# A nanobody on the helical face of a DUF1844 protein

The surface covered by this nanobody, on a bacterial DUF1844 domain-containing protein, was built from two helical stretches and neighbouring loops. One helix offered aromatic and aliphatic side chains beside an arginine, the other was more polar, and the loops were rich in prolines and acidic residues.

Target sequence: MTDLFENKPVEGDEDDFQPELPPADFDFLVYSLRLQAELNLGLIPMEDRQEPDFDLARHNIDLLAMLQEKTKGNLTLDEQQALDNSVAELRFRFVQHAQQAKAE

Starting nanobody: QVQLVETGGGLVQPGGSLKLSCAASGSTKYIYDRGWYRQAPGKQRELVATMYVFGIIASEDSVKGRFTISRDNAKNTVYLQMNSLKPEDTAVYYCNAVSYRRDDQEYWGQGTQVTVSS

Structure prediction before any mutation:
Amino acid sequence: MTDLFENKPVEGDEDDFQPELPPADFDFLVYSLRLQAELNLGLIPMEDRQEPDFDLARHNIDLLAMLQEKTKGNLTLDEQQALDNSVAELRFRFVQHAQQAKAE
Amino acid sequence: QVQLVETGGGLVQPGGSLKLSCAASGSTKYIYDRGWYRQAPGKQRELVATMYVFGIIASEDSVKGRFTISRDNAKNTVYLQMNSLKPEDTAVYYCNAVSYRRDDQEYWGQGTQVTVSS
């Protein structure tokens, strides 16, 4: 036993299993960037209402668009759909919310 | 395919507490966001609380300080601890899960009734 570099599901008592980390894969990377963009667009009602950061939100979206280019021809259909949908939705939300902020 | 089952609803007096559970089964590998919504008669469904990865939590202002979302990943279950319940909290409570796949797909439970009344 005792590979100290892995999370062992038997640590803790019977009702407190060790939580698993999300898989370190392309889908989780895309999800993480999408979540950051949504936070920076002000789309997630956090307990402390933070001001949107549209420059950083744009940066998050640009990173996703960069991934679209760097991964051409190397993604599964599901991976490609998820990435493309994320970029399209976030671009739409960016325009919608950045224009509302400028009207103030 | 993902199936969500809520339990723990019921009738409670104002000031009381309830704990809701939402067990998920099926193809849950790409489920990252888990949450609770509610719908009172004549109202639209509204967010109560959502848990994202790394413990990021969003919640509606009216429940902050009273409701706590938590989860047990080993049981694939999300909880909503509801304290200091008010008549205004009366609603059908639905759990929600979002699958990060081809077309972000939402899954909903059947709902559990929470009634806060004398």

All structures and binding outcomes here were predicted by computer, and none was measured. Numbering runs sequentially along each chain and follows no antibody scheme.

At the start, the binder's CDR1 and part of CDR2 lay over target F28 and Y31, the rest of CDR2 followed the target's I44 to M46 loop, and CDR3 reached target R34, D78 and N85. Each mutant was made from the best binder so far, the reference, and compared with it.

## CDR3 and the edge of CDR2

D104P replaced a CDR3 aspartate that formed a salt bridge with target R34. As I read the prediction, this was a gain for binding, and the mutant became the reference. The proline rested against R34, while binder Y100 lost contact with target D27. Proline restricts the backbone, so a stiffer loop may have outweighed the missing charge pair.

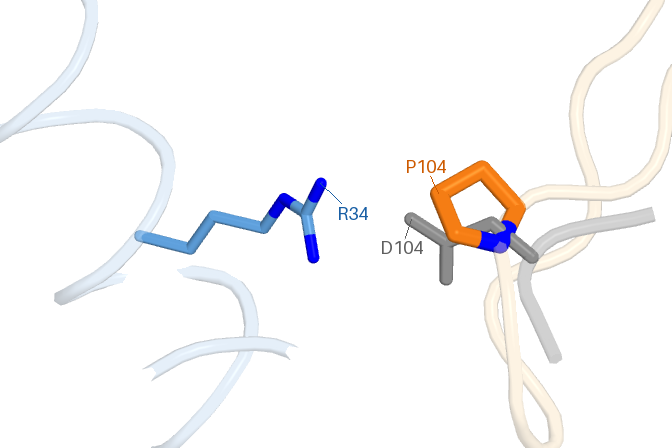
D104P beside target R34, with the old side chain in gray, the new one in orange and the target in blue. The close-ups each come from a single predicted structure, whose polar contacts are dashed; the description keeps to bonds found in a majority of the models.

A58S+R102S changed a CDR2 alanine that touched target P45 and a CDR3 arginine that lay along target D78 and Q81, salt-bridged to D78. Predicted binding dropped, and the reference stood. Binder S58 hydrogen-bonded to the backbone of P45, and S102 to Q81, while binder F54 left target L21. These neutral bonds probably could not replace the salt bridge.

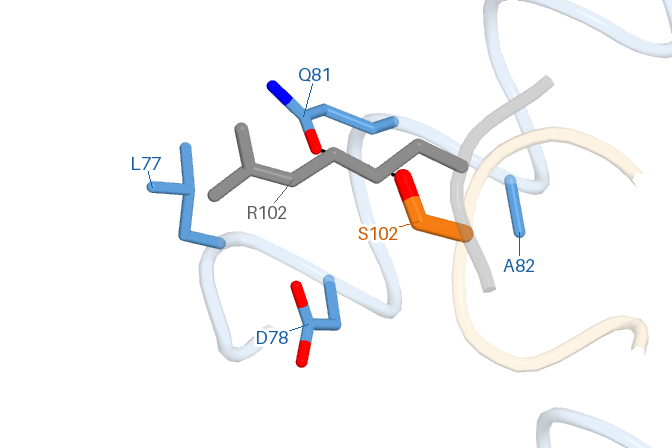
R102S with target L77, D78, Q81 and A82.

R102S alone shortened the same arginine, the partner of target D78 and Q81. The computed verdict was a large loss. The serine touched D78 without pairing with its charge, and the binder shifted, bringing its K29 and Y30 to target P23 and D25. The preceding double mutant had suffered less, which hinted that A58S helped in that setting.

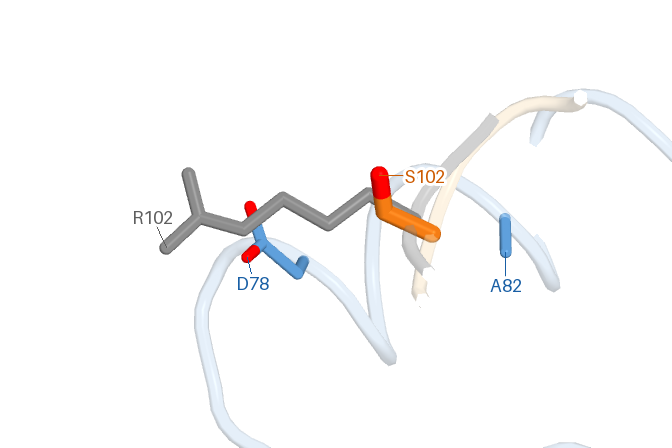
R102S near target D78 and A82, with the old binder laid onto the new pose.

S59R altered a CDR2 serine whose backbone hydrogen-bonded to that of target P45. The mutant was predicted to bind about as well as the reference and was not kept. In a shifted pose, the arginine made a salt bridge with target E47, and the backbone of binder R102 bonded to target N85. The bond to P45 was gone, so gains and losses may have cancelled.

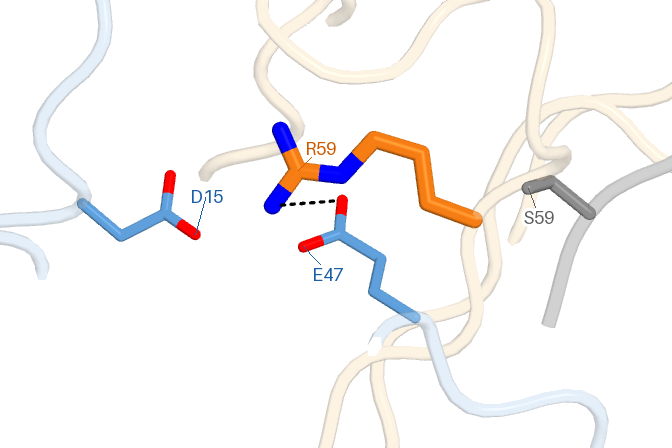
S59R with target D15 and E47.

R101K exchanged the other CDR3 arginine salt-bridged to target D78 for a lysine. I read the modelled result as a loss for binding. The lysine found no stable partner, the pose moved, and binder P104 came away from target R34. Positive charge alone was apparently insufficient, perhaps because arginine reaches farther and offers a broader hydrogen-bonding group.

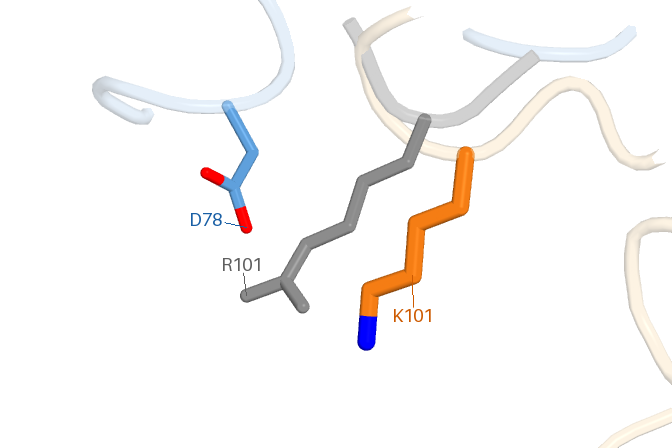
R101K beside target D78.

## The aromatic patch and its flanks

Y32H+V53L changed a CDR1 tyrosine and a CDR2 valine that both sat against target P22, F28 and Y31. With this pair, predicted binding fell steeply. The mutant could not be placed reliably on the target, so there were no new contacts to interpret. Reshaping two neighbours may have spoiled their shared fit, but neither could be blamed individually.

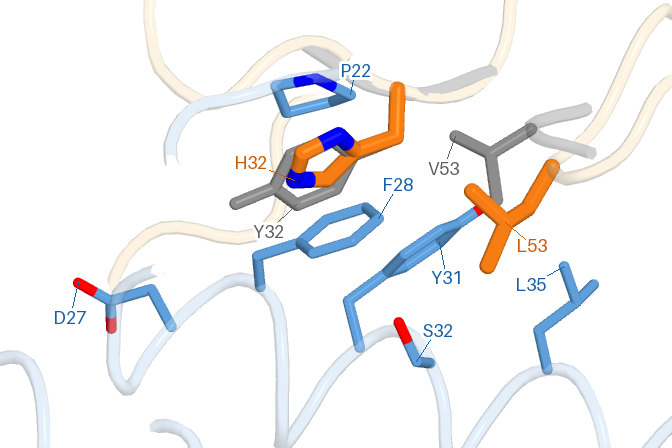
Y32H+V53L laid onto the earlier design's pose, with target P22, D27, F28, Y31, S32 and L35.

I57R+R101K involved a CDR2 isoleucine that only grazed target M46 and E47, and again the arginine paired with target D78. The computed call was a loss. Binder R57 lay against E47 and made a backbone hydrogen bond with it, whereas K101 merely brushed target D27 and D78. The result resembled R101K alone, suggesting that the added loop contact offered little compensation.

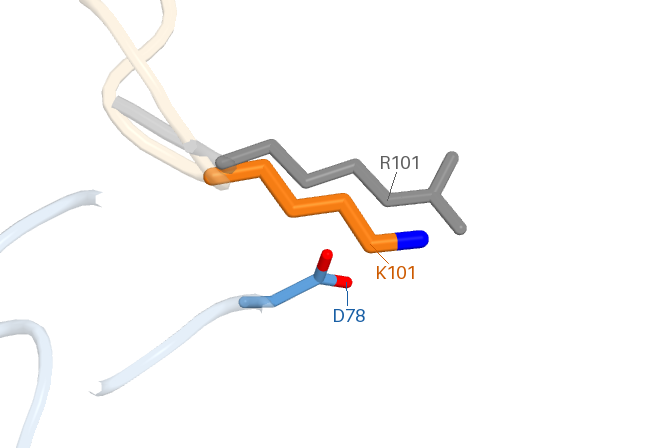
R101K near target D78, with the old binder superposed on the new pose.

Y32M+R101K replaced the tyrosine covering target P22, F28 and Y31, along with that same partner of target D78. This mutant was expected to bind more loosely than the reference. The methionine kept P22 and Y31 but missed F28, and in a shifted pose the lysine paired with target D25 and D27. Binder Y100 also moved from target R34 to D27 and F28. Salt bridges elsewhere seemed a poor substitute for the original arrangement.

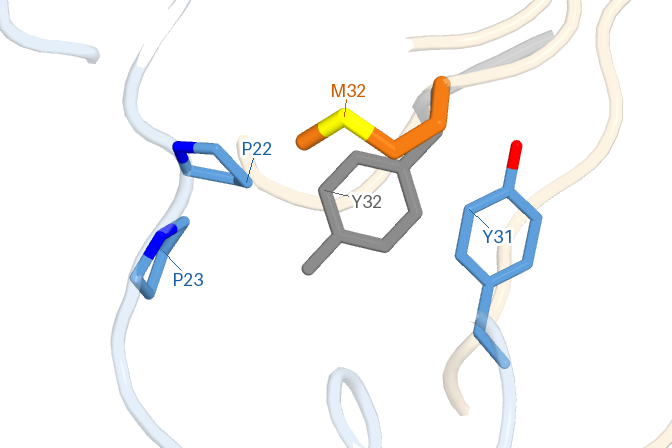
Y32M with target P22, P23 and Y31, the old binder laid onto the new pose.

D33A+A58G trimmed a CDR1 aspartate hydrogen-bonded to target Y31 and the alanine resting on target P45. The prediction, as I saw it, was a heavy loss. Binder A33 had no lasting contact, and G58 only skimmed the target's I44 to M46 loop. The binder slid toward target P23, and its Y32 left target P22 and F28. Either the missing hydrogen bond or a more flexible CDR2 could have been responsible.

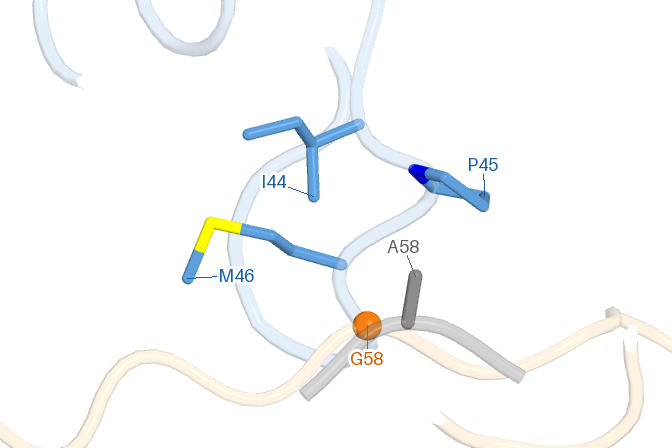
A58G beside target I44, P45 and M46.

## CDR3 opposite target D78

R102Y put an aromatic ring in place of the arginine that lay along target Q81 and paired with D78. Modelled binding dropped sharply. The tyrosine still touched D78, but the pose changed: CDR1 gained contacts with target P23 and D25, while binder Y100 left target R34 and F54 left target L21. Bulk, it seemed, could not stand in for charge.

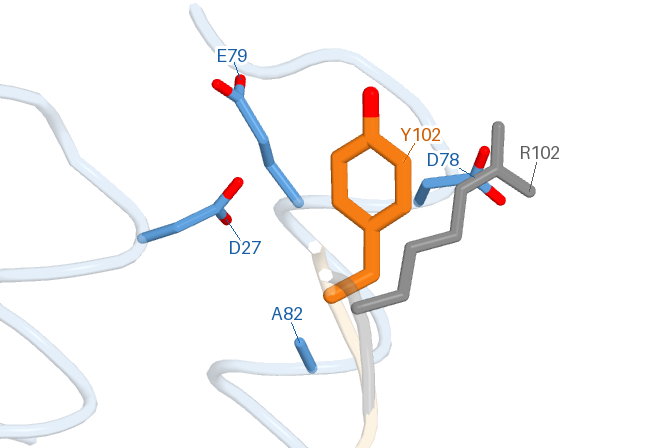
R102Y with target D27, D78, E79 and A82, the old binder laid onto the new pose.

R102P replaced that same partner of target D78 and Q81 with proline. The predicted effect on binding was a large loss. The proline contacted D78 in a shifted pose, with no salt bridge. Backbone strain was possible, but the similar results with serine and tyrosine made the missing arginine the simpler explanation.

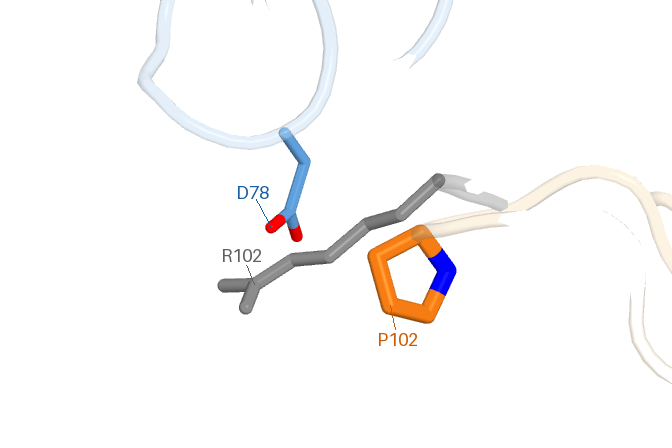
R102P beside target D78, with the old binder superposed on the new pose.

S59G+R102Y changed the serine bonded through its backbone to target P45 and the arginine bridged to target D78. The mutant was computed to be far looser than the reference. Glycine kept the backbone bond, which needs no side chain, and the tyrosine hydrogen-bonded to D78 as the pose shifted. R102Y had fared similarly alone, so it was probably enough to account for this result.

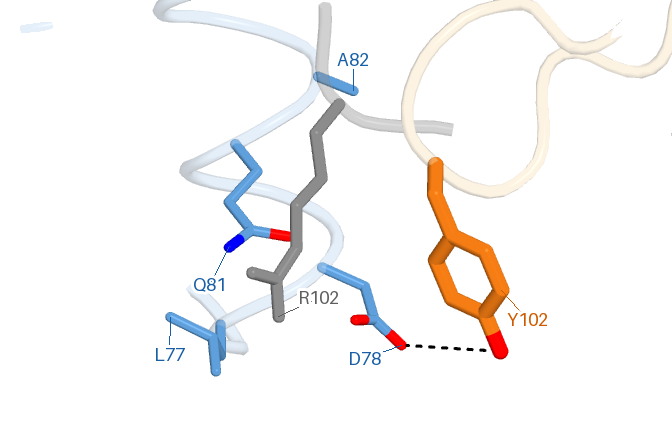
R102Y with target L77, D78, Q81 and A82.

## CDR1 and CDR2 around target F28 and Y31

V53W greatly enlarged the side chain facing target P22, F28 and Y31. To my eye the prediction was a non-event, and the reference stayed. The tryptophan spread across target E20 to P23 as well as both aromatics, and its backbone bonded to Y31. Binder N73 also bonded to target E20, but in the shifted pose binder Y32 lost target P22 and F54 lost target L21. The ring may have won its contacts at its neighbours' expense.

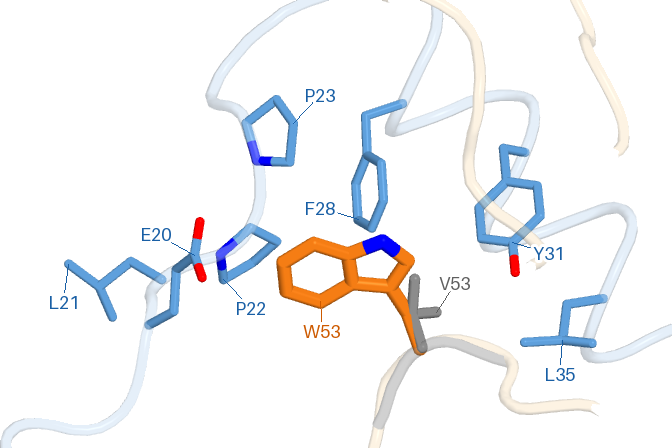
V53W among target E20, L21, P22, P23, F28, Y31 and L35.

V53A+A58S shrank that valine on the aromatic patch and added a hydroxyl to the alanine touching target P45. Predicted binding rose, and this mutant, still carrying D104P, became the reference. Binder A53 stayed against target F28 and Y31 and gained a backbone hydrogen bond to Y31, while S58 bonded to the backbone of P45. Those bonds may have seated CDR2 better, although neither mutation was tested alone.

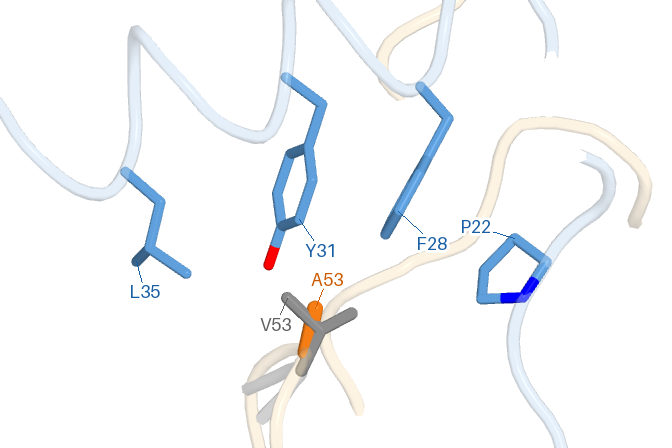
V53A with target P22, F28, Y31 and L35.

Y32F+R101K, made on the new reference, removed the hydroxyl from the tyrosine over target P22, F28 and Y31 and swapped an arginine paired with target D78. The mutant was predicted to bind less tightly. The phenylalanine kept both aromatics but lost P22, and this time the lysine retained the salt bridge. A broken bridge therefore could not explain every loss involving R101K; arginine's packing against D78 or the tyrosine hydroxyl may also have mattered.

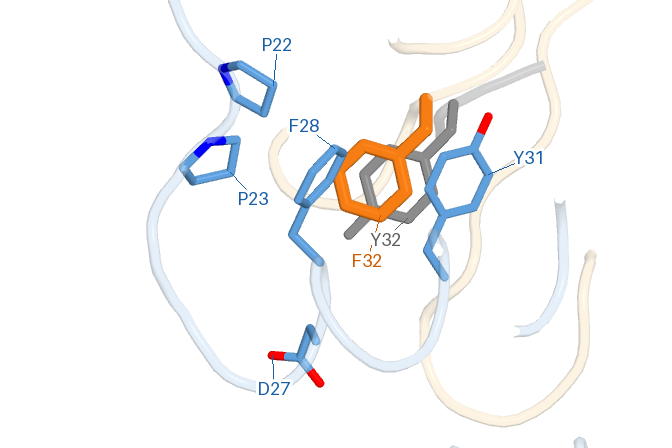
Y32F with target P22, P23, D27, F28 and Y31.

Y32F+F54V combined the same change over the aromatic patch with removal of a CDR2 ring that leaned on target F28 and S32. I took the computed result as a severe loss. Binder F32 covered target P22, D27, F28 and Y31, but V54 reached only F28. The pose shifted, and binder D33 no longer nestled against target Y31. I suspected the lost ring at position 54, though no mutant isolated it.

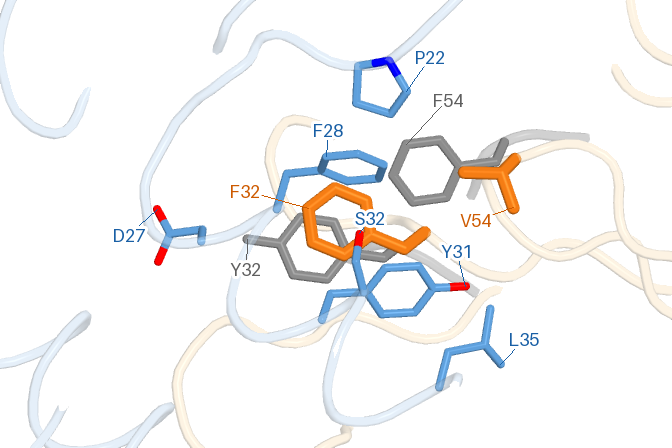
Y32F+F54V with target P22, D27, F28, Y31, S32 and L35.

## The aliphatic edge and the polar helix

I56W+R102E changed a CDR2 isoleucine touching target L39 and M46, and reversed the charge of the arginine that now both paired with target D78 and hydrogen-bonded to Q81. Expected binding fell a long way. The tryptophan lay on target L35 instead, the glutamate sat close to D78, and binder A53 lost its backbone bond to target Y31. Repulsion between the acids was a likely cause, with the tryptophan's share unknown.

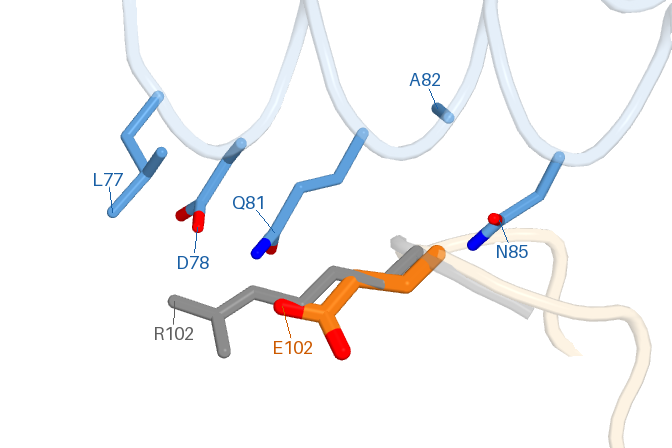
R102E with target L77, D78, Q81, A82 and N85.

R102Y, now made on the reference carrying V53A+A58S, again replaced the arginine engaging target D78 and Q81. The modelled call was a loss, and the mutation was not kept. The tyrosine touched and hydrogen-bonded to D78, while binder R101 lost its packing there. The penalty was milder than on the earlier reference, but a neutral hydrogen bond still appeared to be worth less than the charge pair.

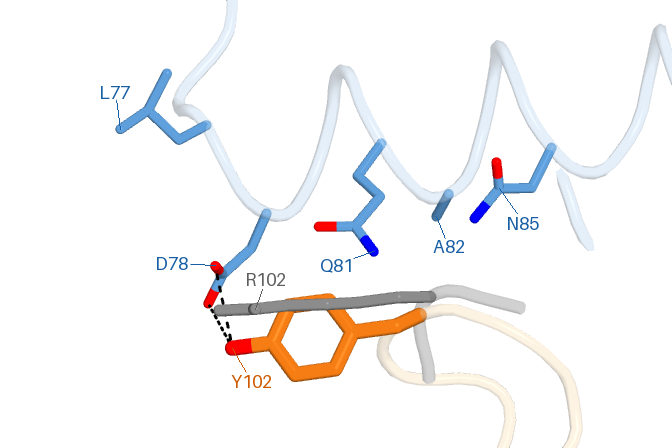
R102Y beside target L77, D78, Q81, A82 and N85.

## The whole interface

The best design was V53A+A58S+D104P. It was predicted to bind far better than the starting nanobody, with moderate confidence in the modelled interface.

Final sequence: QVQLVETGGGLVQPGGSLKLSCAASGSTKYIYDRGWYRQAPGKQRELVATMYAFGIISSEDSVKGRFTISRDNAKNTVYLQMNSLKPEDTAVYYCNAVSYRRDPQEYWGQGTQVTVSS

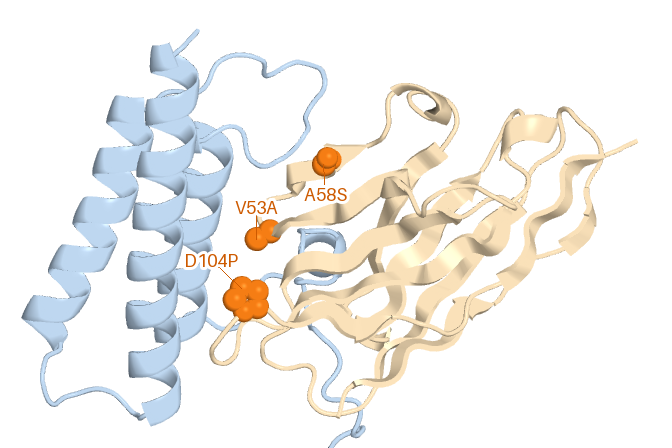
The final complex, with the target in pale blue, the binder in pale orange and the side chains of V53A, A58S and D104P as orange spheres.

The predictions most consistently favored arginines at binder positions 101 and 102, facing target D78. Serine, tyrosine and proline at 102 each weakened predicted binding on their own, as did a pair that included glutamate. Every mutant with lysine at 101 also fell short. At 104, proline against target R34 was preferred to aspartate, so a salt bridge was not automatically worth keeping.

Over target F28 and Y31, the favored binder kept aromatic Y32 and F54 and the hydrogen-bonding D33, although these were only ever changed in double mutants. A small alanine at 53 did well together with a serine at 58 that could reach the backbone of target P45, while binder I56 supplied aliphatic contact with target L39 and M46. Tryptophan at 53 and arginine at 59 made new contacts without predicted benefit. Above all, the predictions argued against stripping the side chains around the aromatic patch or setting a neutral or acidic residue at 102, opposite target D78.